# Reading a nanobody interface on a DUF4783 protein

Target, a DUF4783 domain-containing protein from Marinifilaceae: MYFSHSICVKVYDIKLKIIHMRFIKYIFAGMFFLLVCSSSAISQNQDDLPRELITAFKQGNSISLSNFFGERIQLTIQDKEAIYSKSQATQIMAKFFREFPPTGFSKKHVGGKPDARYVIGSLTTTKGSFRVNLYLKNDTGKFVVHQLRIEKN

Starting nanobody: EVQLVESGGRLVRTGGSLRLSCAASGYISRFSVLGWFRQAPGKEREVVAAIKLNTGITWYADSVKGRFTISRDNAKNTVYLQMNSLKPEDTAVYYCARLMVFNDDDGTHFPADYWGQGTQVTVSS

Predicted structure:
């Protein structure tokens, strides 16, 4: 009877130690995962620009471009400037791309803070080239275009 | 392209006044925002003042409010910076630039896509 109680206590102690070692292993894995995630966020290059945004300009795809529009966007296109809804801005960009079919888009400069980015690009079209300025802000976890300027080179 | 050319930088005494000019050549949209930046030795470039060309709405850094005035002459494609009550701390290279953003909510970052060559302002004790 005394011998049986002593064996049960030792087995329980060994199981408890094994559980603690497994728990410590998961804590280290979790800490490593968090460090890797943090390093990935820190390692994000300020020159990064969403490929979908560049592709939308290259293809003249106003629908794809509209995925970057919030509820209100300031558009300055040549000699018109106003604040538009997402739907209005999409239609205006569709009209612009029909009038000036893109042949290419190249970025000249990308900069800004992690939560507020700006882009200077060159849009080439069948009817001339345009300077494109984009201002993007982080809005609840994703970047949206707040300002888009297009002016003739 | 747009070119921005600053002029008027020189040596002045503390308490003195100076007017800088920025002439824009080439096409510049009436919706453009022009601004003045400065860079003191060993410091980062900072925005000083900005003006929207079509409305005349202005912005000033706190360090120059009440002393500096930005203005425009759209007929000459020229923007001015009137600097009064100059201090040794105002010593810097002053740059004219075209801003991409005006009155950003952050207020601390003013990206620009065209820059002038700069003009030296030196304020002596």
């Amino acid at each position: 009877m005394y011998f049986s109680h002593s064996i049960c206590v030792k087995v329980y102690d060994i199981k408890l130690k094994i559980i603690h070692m497994r728990f410590i292993k998961y804590i280290f894995a979790g800490m490593f995962f968090l460090l890797v995630c943090s390093s990935s966020a820190i390692s994000q290059n300020q020159d990064d620009l969403p490929r979908e945004l560049i592709t939308a300009f290259k293809q003249g795809n106003s629908i794809s471009l509209s995925n970057f529009f919030g509820e209100r966007i300031q558009l300055t296109i040549q000699d018109k400037e106003a604040i538009y809804s997402k739907s209005q801005a999409t239609q205006i960009m569709a009209k612009f791309f029909r009038e000036f079919p893109p042949t290419g888009f190249s970025k000249k400069h990308v900069g800004g803070k992690p939560d507020a980015r700006y882009v200077i690009g060159s849009l080439t079209t069948t009817k001339g080239s345009f300077r494109v300025n984009l201002y993007l802000k982080n809005d609840t976890g994703k970047f949206v275009v707040h300002q888009l300027r297009i002016e003739k080179n | 392209e747009v070119q921005l050319v600053e002029s008027g930088g020189r040596l002045v005494r503390t308490g003195g006044s100076l007017r800088l000019s920025c002439a824009a050549s080439g096409y510049i949209s009436r919706f453009s925002v022009l601004g003045w930046f400065r860079q003191a030795p060993g410091k980062e470039r900072e925005v000083v003042a900005a003006i929207k060309l079509n409305t005349g709405i202005t912005w000033y850094a706190d360090s120059v409010k009440g002393r500096f005035t930005i203005s425009r002459d759209n007929a000459k494609n020229t923007v001015y910076l009137q600097m009064n009550s100059l201090k040794p701390e105002d010593t810097a290279v002053y740059y004219c630039a075209r801003l991409m953003v005006f009155n950003d909510d952050d207020g601390t970052h003013f990206p620009a896509d065209y820059w002038g060559q700069g003009t030296q302002v030196t304020v002596s004790s």

The site lay mostly on the target's strands. Y118, I120 and Y135 offered a packing surface, with basic K108, K113, R131 and R149 and acidic D79, E81 and E151 supplying charge. Numbering is sequential along each chain, without an antibody scheme. Nothing here was measured; every structure and outcome was computed.

## CDR1 and the middle of CDR3

The first variant was F31->H + D104->M. Binder F31 had rested against target T76, D79, K80 and E81, while D104 grazed target Y135. With these changes, binding was predicted to be far poorer, and the start remained the incumbent, or best design so far. No reliable pose emerged to show which change mattered.

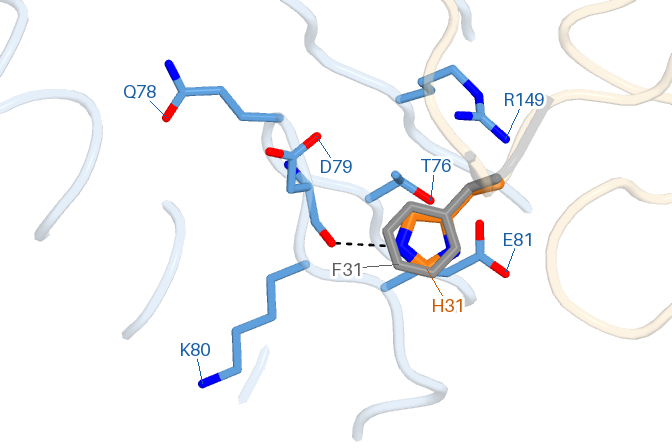
F31->H, with the old side chain gray, the new one orange, and target residues including T76, D79 and E81 blue. These views use one predicted model apiece and draw its polar contacts as dashes; the text counts only contacts that most of the models share.

Y27->N + F102->Y + N103->E replaced three residues lacking steady target contacts. The binder showed a predicted gain in affinity and became the incumbent. In a shifted pose, N27 brushed target K152 and N153, Y102 brushed Q74, Q147 and R149, and E103 brushed Q147. Binder D113 also escaped the like charge of target E151, which may have helped.

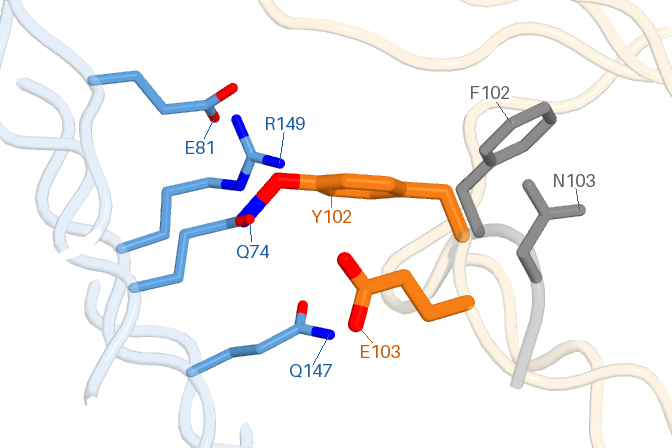
F102->Y + N103->E near target Q74, Q147 and R149, with the old binder overlaid on the new pose.

S29->M + Y102->T + E103->K altered two of those light contacts and S29, which skimmed target Q78 and E151. This variant seemed, as modelled, to bind about as strongly as the incumbent, which stayed. M29 packed against target Q78, R149 and E151, and both T102 and the K103 backbone hydrogen-bonded to target Q147. Renewed repulsion between binder D113 and target E151 may have offset this.

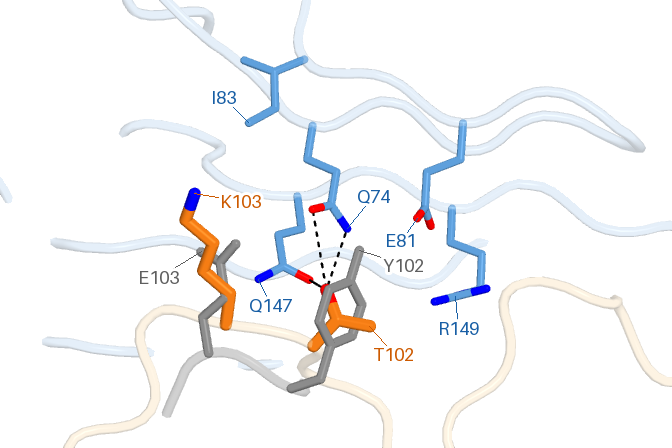
Y102->T + E103->K near target Q74, Q147 and R149.

N27->K + Y102->F changed residues lying lightly against target K152 and N153, and Q74, Q147 and R149, respectively. The predicted advantage went to the incumbent. F102 lost steady contact, while K27 stayed beside target K152. Either the missing hydroxyl or the neighbouring positive charges could have been responsible.

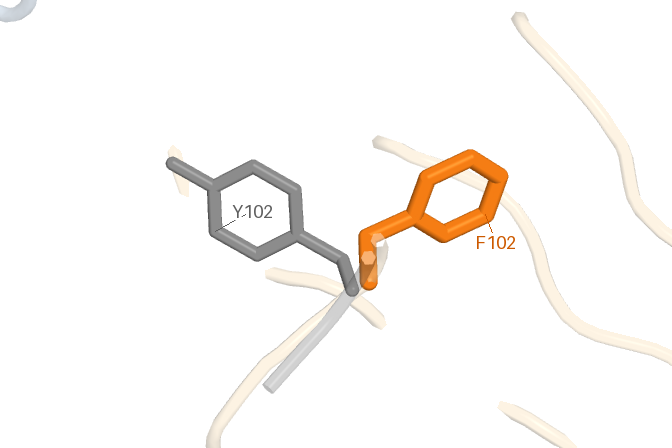
Y102->F, with the old binder overlaid on the new pose and no target residue near enough to draw.

In V101->N + D104->Y, the valine had packed against target Y135 and the aspartate had no regular partner. Binding was expected to be comparable, so the incumbent stayed. N101 still met Y135 and Y104 remained unengaged, suggesting that a compact polar residue could stand in for valine.

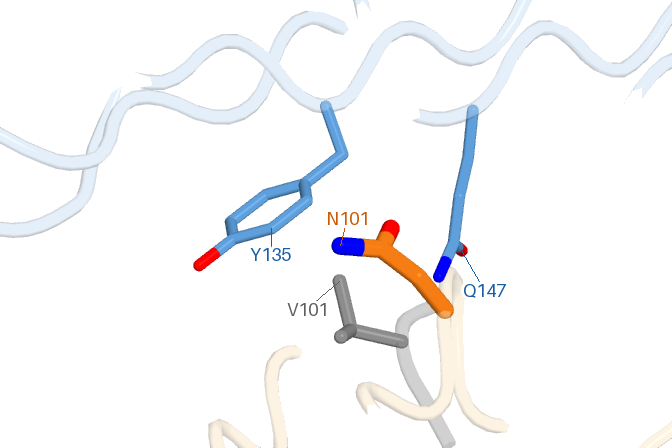
V101->N beside target Y135 and Q147.

V101->A + Y114->L shrank side chains that packed against target Y135 and R131, respectively. The binder showed a large predicted loss in affinity. A101 only grazed target Y135 and Q147, and L114 lost steady contact. Lost packing was the likely cause: alanine has little reach, and leucine lacks a flat ring to lay against arginine.

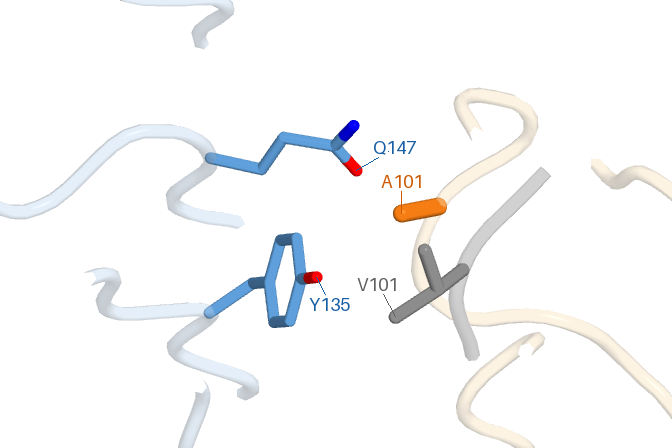
V101->A beside target Y135 and Q147.

Y102->M + H109->E replaced light contacts, the tyrosine's with target Q74, Q147 and R149 and the histidine's with K113. The variant appeared in the prediction to bind about as well as the incumbent and was not kept. Neither new residue held a contact, so the old ones probably contributed little at this stage.

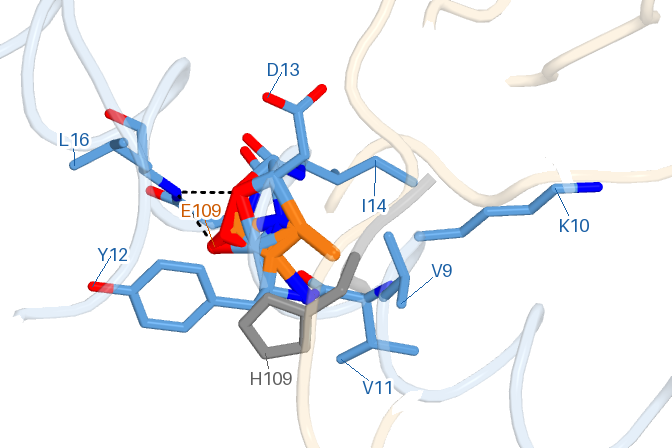
H109->E with target V9 through L16, the old binder overlaid on the new pose.

N27->E + F31->T changed the asparagine near target K152 and N153 and the ring covering T76, D79, K80 and E81. The computed result was a tie, leaving the incumbent in place. E27 had no steady partner, but T31 kept most of the packing and hydrogen-bonded to target R149, perhaps compensating for its smaller size.

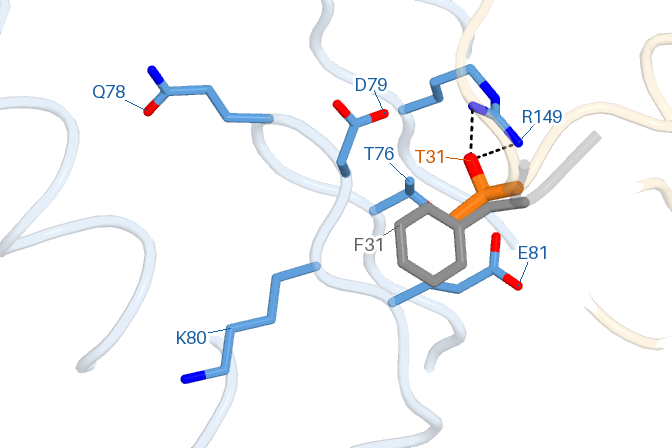
F31->T among target T76, D79, E81 and R149.

## The base of CDR3

In L99->V + P111->A, the leucine had no lasting target contact and the proline lay against target Y118. With both replaced, binding was predicted to be far better, and this became the incumbent. V99 remained unengaged and A111 still met Y118, but the pose shifted. The backbones of binder F31 and V101 gained hydrogen bonds to target R149 and Q147, respectively, and N27 bonded to the backbone of target N153, although V101 left target Y135. The pair probably acted indirectly, letting CDR3 settle differently.

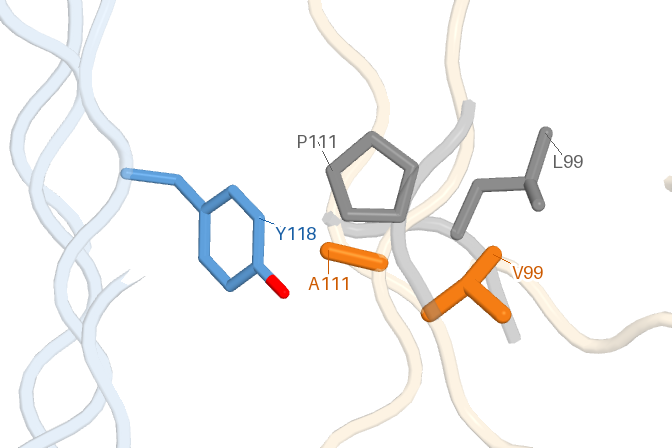
L99->V + P111->A with target Y118.

R98->F + D105->E + Y114->L involved salt bridges from R98 to target E151 and from D105 to target K113, plus Y114's packing and hydrogen bond with target R131. Predicted affinity fell far below the incumbent's. No dependable pose was found, though disturbing several polar contacts together was a plausible cause.

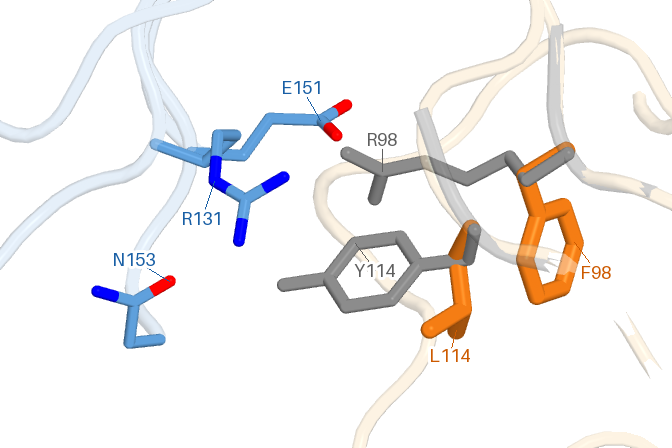
R98->F + Y114->L near target R131, E151 and N153, with the variant overlaid on the earlier pose.

S32->A + R98->Y replaced a serine that skimmed target R149 and E151 and the arginine paired with E151. The variant was modelled to bind more strongly and became the incumbent. A32 made no steady contact, Y98 hydrogen-bonded to both target R131 and E151, and binder D113 gained a salt bridge to target K108. A neutral hydroxyl that both donates and accepts hydrogen bonds may have suited this mixed-charge patch, though neither change was tested alone.

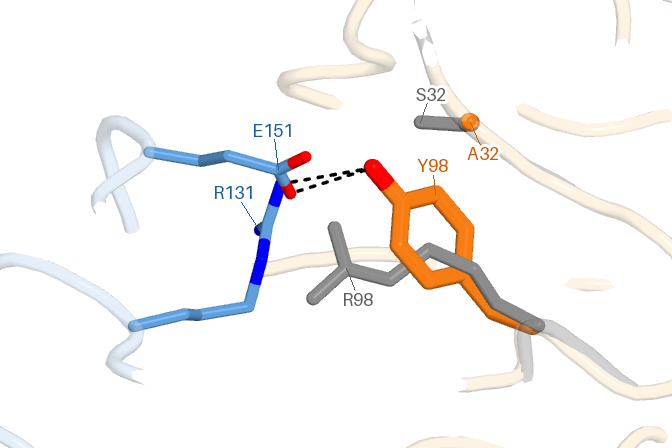
S32->A + R98->Y near target R131 and E151, with the old binder overlaid on the new pose.

## The acidic stretch of CDR3 and the CDR1 edge

Next came Y102->N + D104->E. By now Y102 packed against target Y118 and Y135, and D104 formed a salt bridge with target K113. Binding was expected to be far poorer with these changes. The variant could not be placed reliably, so lost aromatic packing and an overlong acid remained only possible explanations.

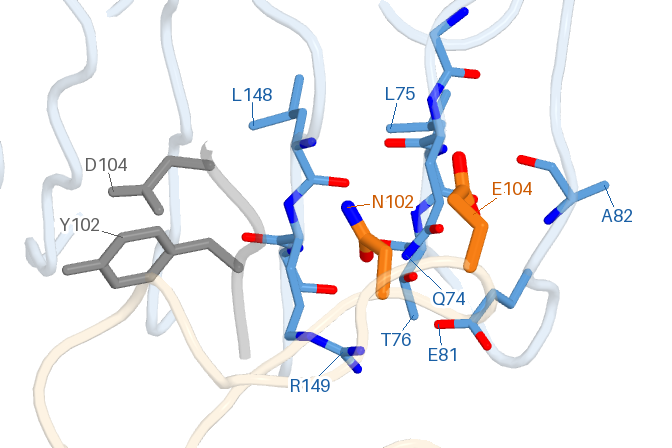
Y102->N + D104->E overlaid on the earlier pose, with target residues including Q74, T76, E81 and R149.

In N27->Y + V101->A, the asparagine had touched target K152 and hydrogen-bonded to R131 and N153, while the valine's backbone bonded to target Q147. The binder showed a predicted loss in affinity. A101 kept its bond, but Y27 lost N153, and binder S29 and R30 lost a hydrogen bond to target E151 and a salt bridge to D79, respectively. This suggested that the larger ring unsettled CDR1, without excluding a cost from alanine.

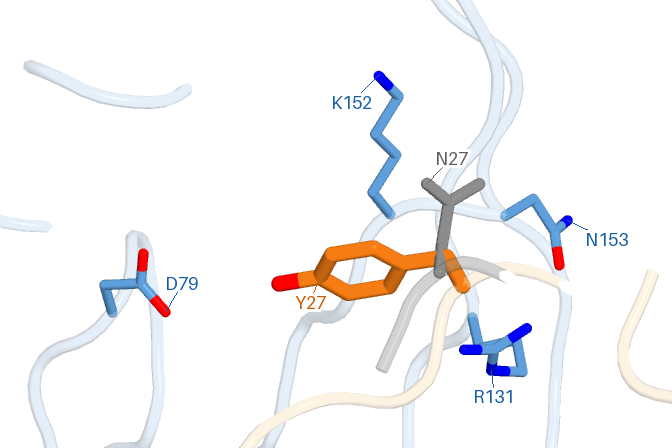
N27->Y near target R131, K152 and N153.

D104->I + D105->L + D113->V made three acids hydrophobic. The first two had paired with target K113, while D113 paired with target K108 and packed against I120. The variant seemed in the prediction to bind far less strongly than the incumbent. It had no trustworthy pose, plausibly because those lysines lost their countercharges.

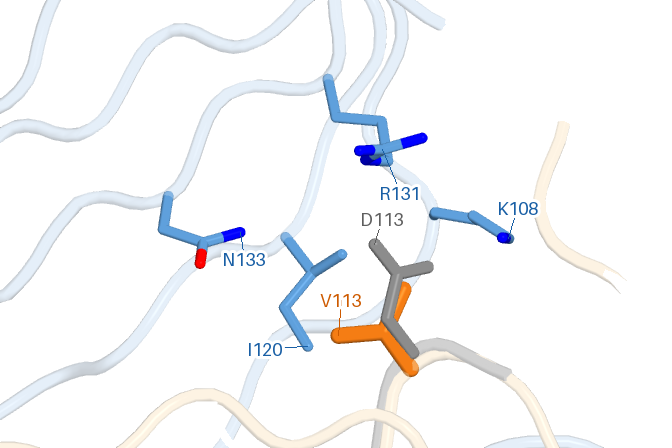
D113->V near target K108, I120, R131 and N133, with the variant overlaid on the earlier pose.

V101->Y + D106->Q changed the valine backbone-bonded to target Q147 and another acid paired with target K113. The computed advantage lay heavily with the incumbent. Both interactions faded to light touches, and the backbones of binder F31 and E103 lost their bonds to target R149 and Y135. Added bulk, lost charge or both may have unseated the loop.

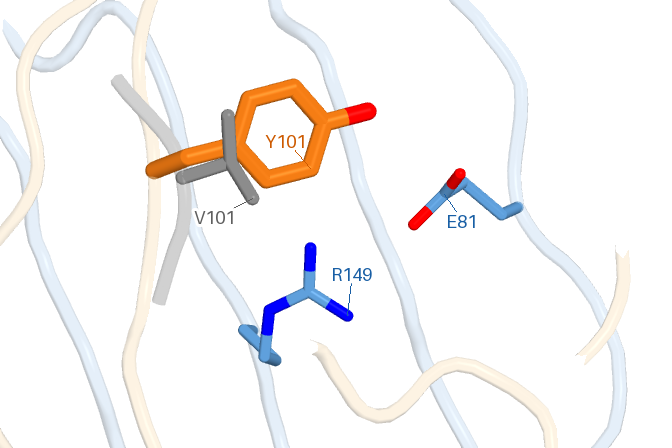
V101->Y with target E81 and R149.

F31->R + D105->E replaced the ring on target T76, D79, K80 and E81 and lengthened an acid paired with target K113. Binding was predicted to be far poorer. R31 formed a salt bridge with target D79 and E105 switched to target K137, but the pose moved and binder N27 and S29 lost hydrogen bonds. The new charge pairs apparently could not replace the old fit.

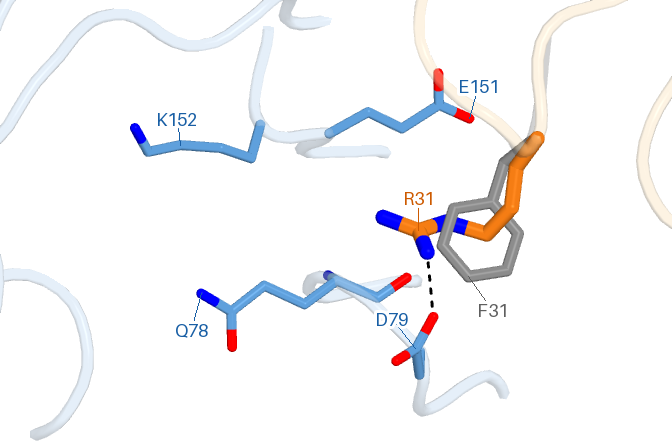
F31->R near target Q78, D79, E151 and K152, with the old binder overlaid on the new pose.

## The interface as a whole

The best design carried Y27->N + S32->A + R98->Y + L99->V + F102->Y + N103->E + P111->A and was predicted to bind far better than the start.

Final sequence: EVQLVESGGRLVRTGGSLRLSCAASGNISRFAVLGWFRQAPGKEREVVAAIKLNTGITWYADSVKGRFTISRDNAKNTVYLQMNSLKPEDTAVYYCAYVMVYEDDDGTHFAADYWGQGTQVTVSS

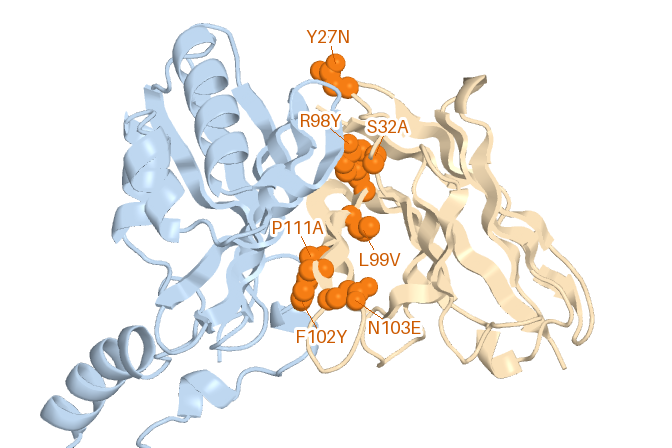
The final complex, target pale blue and binder pale orange, with side chains that differ from the start as orange spheres.

The predictions favored a CDR3 that laid M100 and Y102 over target Y118 and Y135, with aspartates at 104 to 106 facing target K113 and at 113 facing target K108. They also favored Y98 bridging target R131 and E151, an aromatic ring at 114 against R131, and the compact pair V99 and A111. In CDR1, they favored asparagine at 27 beside the target's C-terminus and phenylalanine at 31, where threonine was also tolerated.

Variants that removed or lengthened the engaged aspartates fared poorly, as did those with lysine or tyrosine at 27, histidine or arginine at 31, alanine or tyrosine at 101, or leucine at 114. Since changes always came in groups, these cautions remained inferences. Overall, the predictions favored side chains that preserved the loops' backbone hydrogen bonds and matched the local charge.